Antibody Fv design against a bacterial DUF4160 domain-containing protein

The starting design was an antibody Fv modelled against a bacterial DUF4160 domain-containing protein, with CDR-H1 lying along an N-terminal strand of the target and CDR-H3 against a helix near its C-terminus. All structures and binding effects here were computed, not measured. Numbering is sequential along each chain, and binder residues are marked VH or VL.

Target: MPTVLREGPYRFYWYSHEPGEPPHVHVDHGDHSAKFWLRPVALARNIGYSAQDLRRIRRIVEARQQDLLEAWHGYFGSERR

Starting design: VH: QVQLVQSGAEVKKPGASVKVSCKGSGYELVISIRHWVRQAPGQRLEWIGEIKLEDGETKYNQKFKGRVTLTVDISASTAYMELSSLRSEDTAVYYCARGYEGTGVELRIWGQGTLVTVSS VL: DVVMTQSPLSLPVTPGEPASISCRSSQSLLGSDGKTYLNWYLQKPGQSPQLLIYGVSNRYSGVPDRFSGSGSGTDFTLKISRVEAEDVGVYYCMQGLQYPPTFGQGTKVEIK

VH L29 sat among target V4, L5, D67 and L68, VH V30 paired its backbone with target V4, and VH I31 met target V4, W14 and Y75. Along the target helix, VH Y27 rested on R64, VH R98 formed a salt bridge with D67, VH Y100 covered E70 and A71, and VH R108 reached H73 and G74. VL Y60 hydrogen-bonded to target E70, while VL Y54 and VL N58 touched the loop beyond the helix.

VH Y100L decreased predicted affinity relative to the starting design. The tyrosine had lain against target E70 and A71, whereas the leucine variant could not be placed reliably. A branched side chain may cover this helix surface less well than a flat ring.

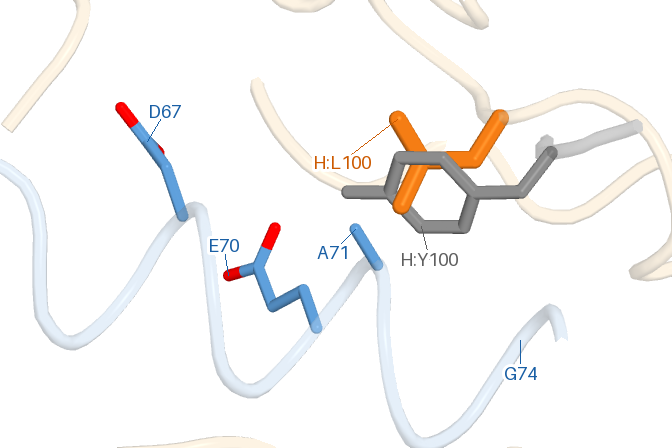
VH Y100L, with the old side chain in gray, the new one in orange and target D67, E70, A71 and G74 in blue. In every panel, a dashed line is a polar contact in that particular model; a bond that most other predictions lack is treated as absent in the text.

VH E101A left predicted affinity about the same. Both side chains only grazed target Y75, suggesting that the carboxylate contributed little. VH R108 gained a salt bridge with target E70, but the starting design remained the running best.

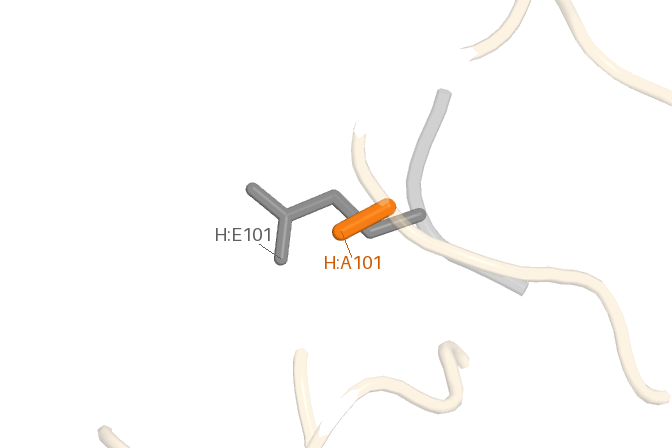
VH E101A, with no target residue close enough to be drawn.

VH Y27Q+T103K far outperformed the starting design in silico and became the running best. Where the tyrosine had leaned on target R64, VH Q27 hydrogen-bonded to it through its own backbone. VH position 103 had no lasting target contact before or after. Elsewhere, VH E54 gained a salt bridge with target R6, and VH R98 lost its bridge with target D67. Neither substitution was tried alone, so the credit cannot be divided.

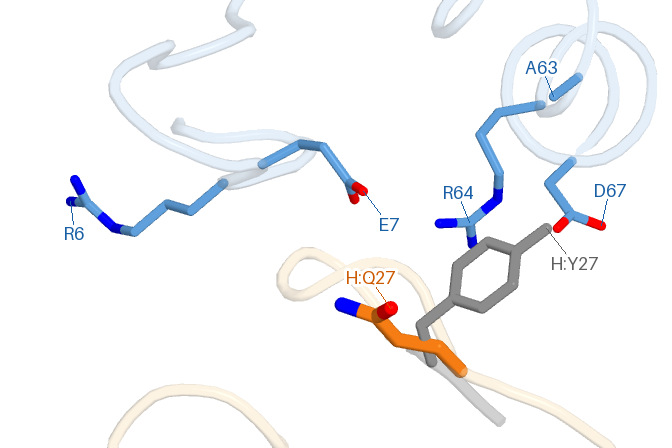
VH Y27Q near target R6, E7, R64 and D67.

VH V30D was neutral in the calculation and was not kept. Aspartate traded valine's packing against target T3 and V4 for contact with target L5 and a hydrogen bond to the backbone of target R6. The main-chain pairing with target V4 survived, which may explain why such a different side chain was tolerated.

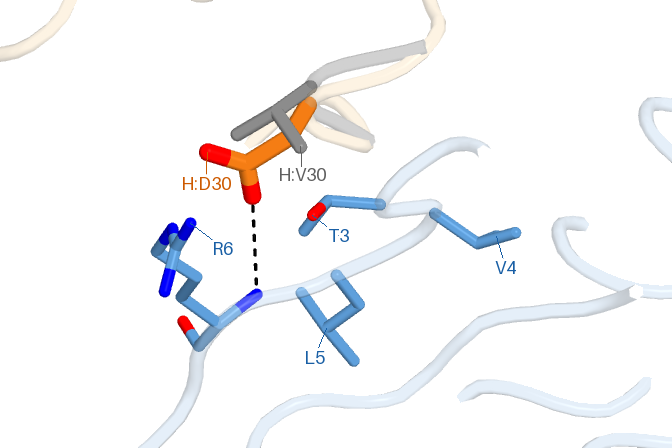
VH V30D beside target T3, V4, L5 and R6.

VH I31V sharply decreased predicted affinity. In the running best, isoleucine reached target P2, V4, W14 and Y75, of which valine retained only V4. Being one carbon smaller probably left this hydrophobic patch underfilled.

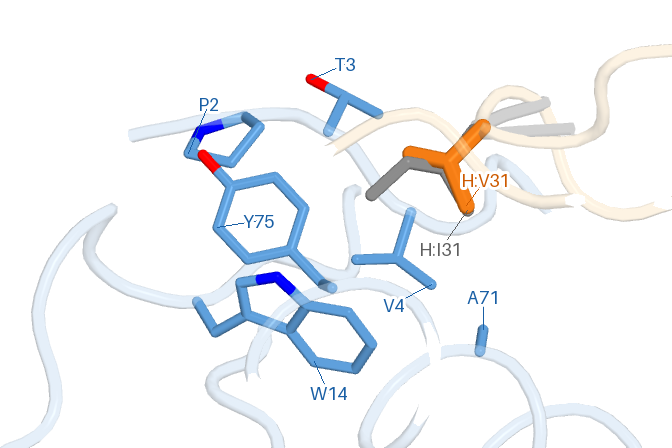
VH I31V among target P2, V4, W14 and Y75.

VH L29F+G102D was strongly disfavored by the calculation. The leucine had nestled among target V4, L5, D67 and L68, and the glycine had brushed target Y75, but the variant had no dependable binding geometry. The ring may have been too bulky, or aspartate may have strained CDR-H3; the pair does not separate these possibilities.

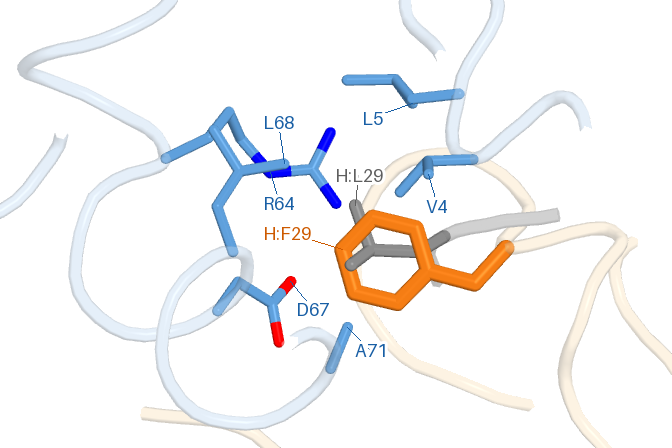
VH L29F among target V4, L5, D67 and L68.

VH Y100R underperformed the running best in silico by a wide margin. Tyrosine had spanned target E70, A71 and G74, while the position of the arginine variant was uncertain. Despite the nearby acidic residue, a flexible, positive side chain was apparently no replacement for the ring.

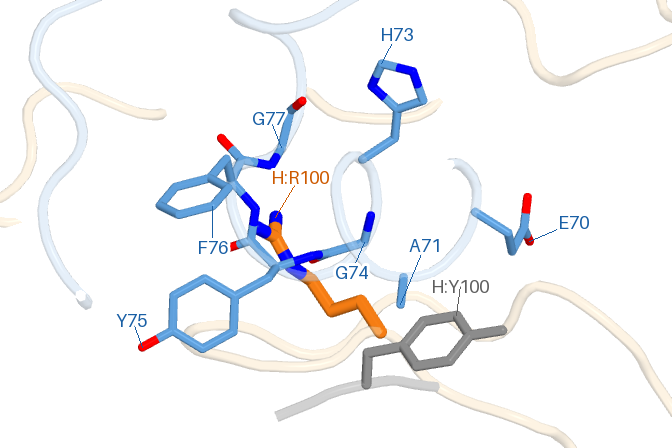
VH Y100R laid onto the earlier design's pose, near target E70, A71 and G74.

With VH Y100F, predicted affinity held roughly level, and tyrosine was retained. Phenylalanine still covered target E70 and A71, though not G74. VH R98 regained its salt bridge with target D67, and VL K35 lost a hydrogen bond to the backbone of target F76. Set beside leucine and arginine, this suggested that the ring mattered more than its hydroxyl.

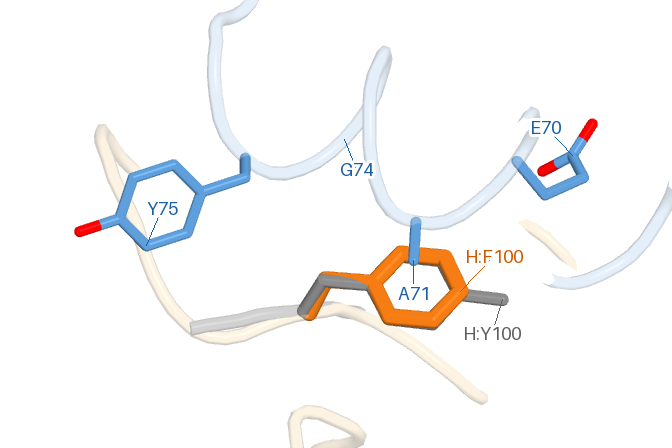
VH Y100F against target E70, A71, G74 and Y75.

VH I33V increased predicted affinity and was carried into the running best. Neither side chain consistently touched the target, but VH Q27 gained a hydrogen bond to the backbone of target R6. The effect was presumably indirect, with the smaller residue perhaps letting CDR-H1 settle differently.

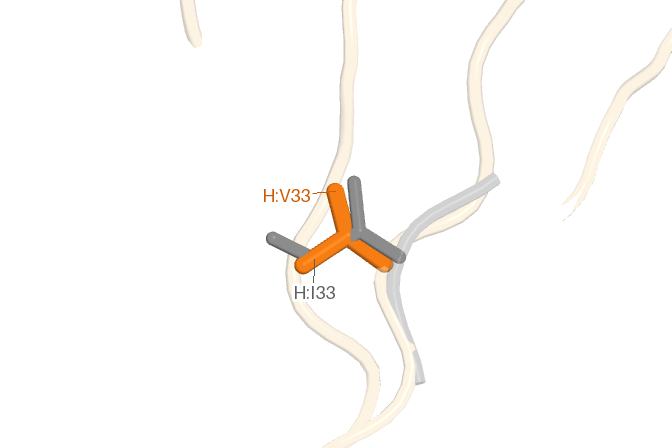
VH I33V, with no target residue within drawing range.

VH R98Y was expected to hurt binding substantially. By now the arginine had no persistent target contact, and tyrosine made none either. However, VH Q27 lost its hydrogen bond to target R6, VH Y100 its contact with target G74, and VH R108 its salt bridge with target E70. The arginine may therefore have helped position the surrounding loops.

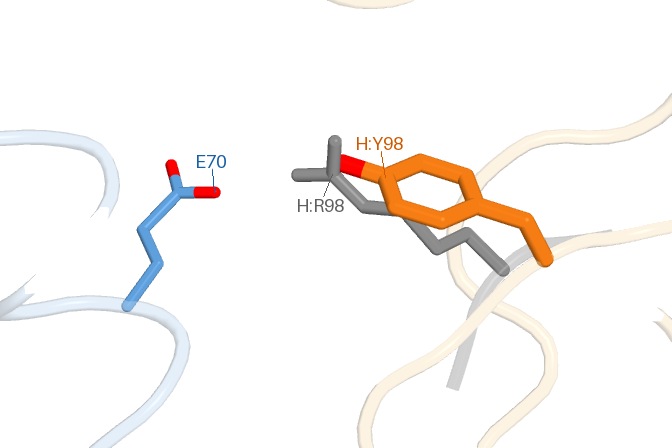
VH R98Y near target E70.

VH E106I made little difference to predicted affinity and was set aside. Glutamate had skimmed target G74, and isoleucine found no stable contact. VH V30 picked up target L5, while VH I31 lost target P2 and VH Y100 lost target G74. Added hydrophobicity seemed to offer nothing here.

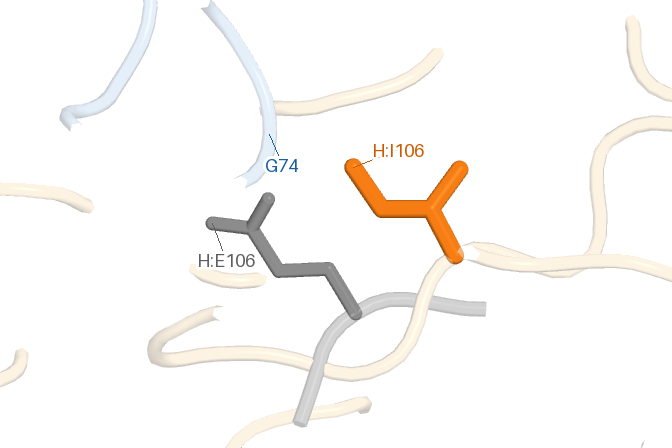
VH E106I near target G74.

VL Y54F performed on a par with the running best in silico and was not adopted. Phenylalanine settled against target S78, which tyrosine had touched only lightly. The hydroxyl at this framework position appeared dispensable at this stage.

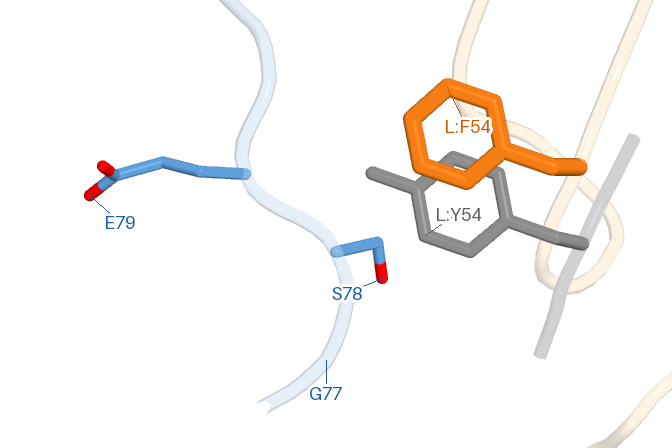
VL Y54F beside target G77, S78 and E79.

VH Y100M produced a large decrease in predicted affinity. Methionine kept contact with target A71 and G74 but lost E70, and the return of the salt bridge between VH R98 and target D67 did not compensate. This again pointed to a need for aromatic shape beyond simple hydrophobicity.

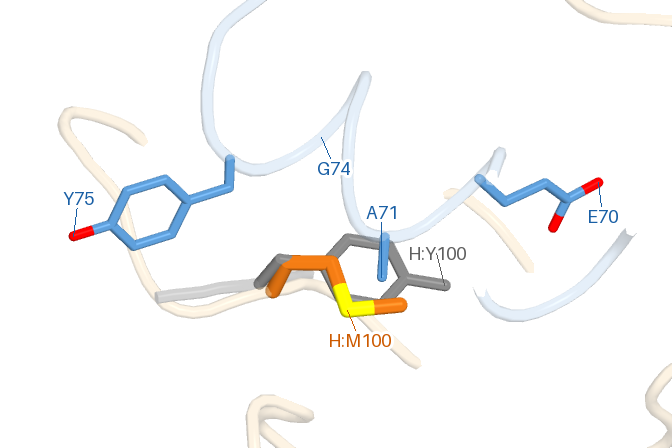
VH Y100M against target E70, A71, G74 and Y75.

VH E106N was favored by the calculation and joined the running best. Glutamate's glancing contact with target G74 became a hydrogen bond to that residue's backbone, and VL Y54 came to rest on target G77. Backbone carbonyls are often exposed at the end of a helix, and asparagine may have suited the site because its side chain can donate a hydrogen bond, unlike those of glutamate and isoleucine.

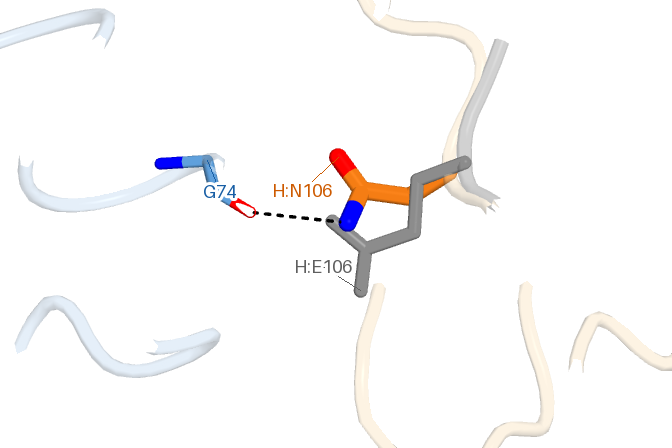
VH E106N near target G74.

VL N58R left predicted affinity essentially unchanged, so asparagine stayed. Faint contacts with target G77 and E79 gave way to a similarly faint one with target H73, consistent with a position on the rim of the interface.

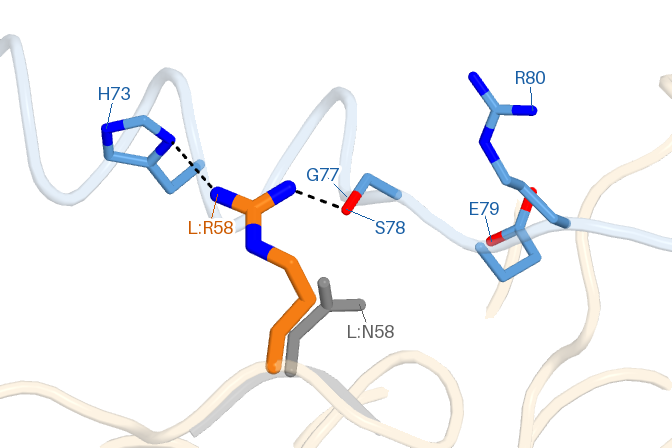
VL N58R near target H73, G77, S78 and E79.

VH I31L+E101I greatly underperformed in silico. Leucine held target V4 and W14 but lost P2 and Y75, and VH I101 only grazed target Y75, against which the glutamate had by then been packed. VH V30 gained target L5, while VH Y100 lost target G74. Poorer coverage of the hydrophobic patch would echo VH I31V, although either substitution could have been responsible.

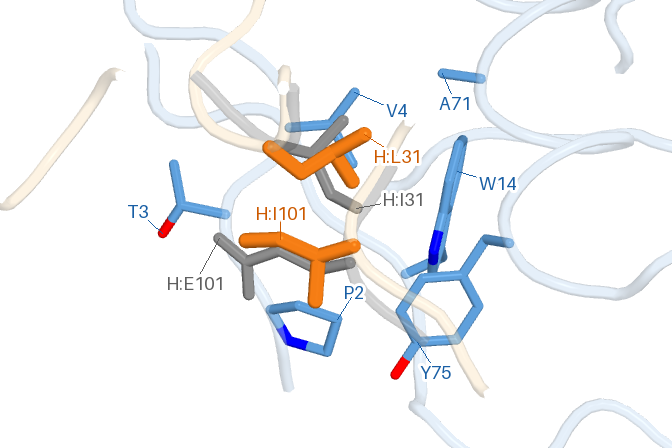
VH I31L+E101I among target P2, V4, W14 and Y75.

For VH L29A + VL K35M, predicted affinity decreased steeply. Alanine gave up leucine's close fit among target V4, L5, D67 and L68, scarcely reaching target V4, L5 and A71. Methionine lost lysine's salt bridge with target E18 and its hydrogen bond to the backbone of target F76, and merely brushed target S78. VH K103 gained a main-chain hydrogen bond with target Y75, and VH I31 lost target P2. Both substitutions removed contacts, so neither can be singled out.

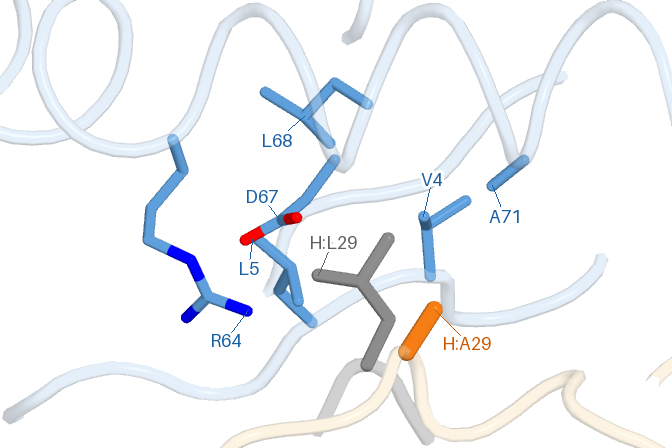
VH L29A among target V4, L5, D67 and L68.

The best design overall carried VH Y27Q+I33V+T103K+E106N with VL unchanged. It far outperformed the starting design in silico, and its interface was predicted with confidence.

Final design: VH: QVQLVQSGAEVKKPGASVKVSCKGSGQELVISVRHWVRQAPGQRLEWIGEIKLEDGETKYNQKFKGRVTLTVDISASTAYMELSSLRSEDTAVYYCARGYEGKGVNLRIWGQGTLVTVSS VL: DVVMTQSPLSLPVTPGEPASISCRSSQSLLGSDGKTYLNWYLQKPGQSPQLLIYGVSNRYSGVPDRFSGSGSGTDFTLKISRVEAEDVGVYYCMQGLQYPPTFGQGTKVEIK

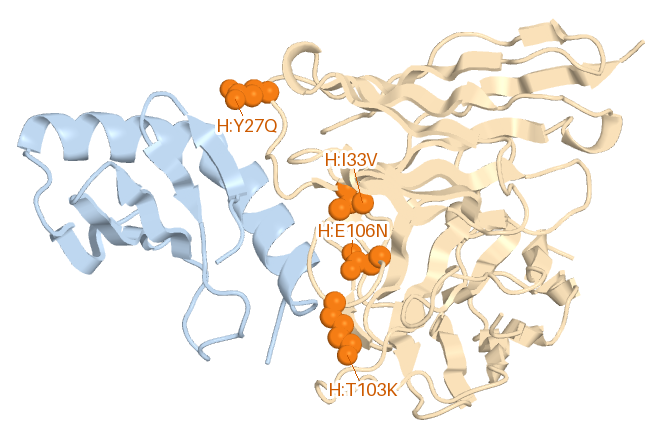
The whole final complex, with the target in pale blue, the binder in pale orange and the side chains that differ from the start as orange spheres.

Against this target, the predictions favored a closely fitted hydrophobic CDR-H1: leucine at VH 29 between the target's strand and helix, isoleucine at VH 31 against target P2, V4, W14 and Y75, and backbone pairing with target V4 at VH 30, where valine or aspartate served. On the helix they favored tyrosine or phenylalanine at VH 100 and asparagine at VH 106 to bond with the backbone of target G74. They also favored valine at VH 33 and, as a pair, VH Q27 with VH K103.

Salt bridges surrounded this core in the final model, from VH E54 to target R6, VH R108 to target E70 and E79, and VL K35 to target E18, though none was tested in isolation. The calculations argued against non-aromatic residues at VH 100, shortening VH I31, and tyrosine in place of VH R98. Enlarging or shrinking VH L29, placing leucine at VH 31 and removing the charge of VL K35 also looked unfavorable, but each was seen only alongside another substitution.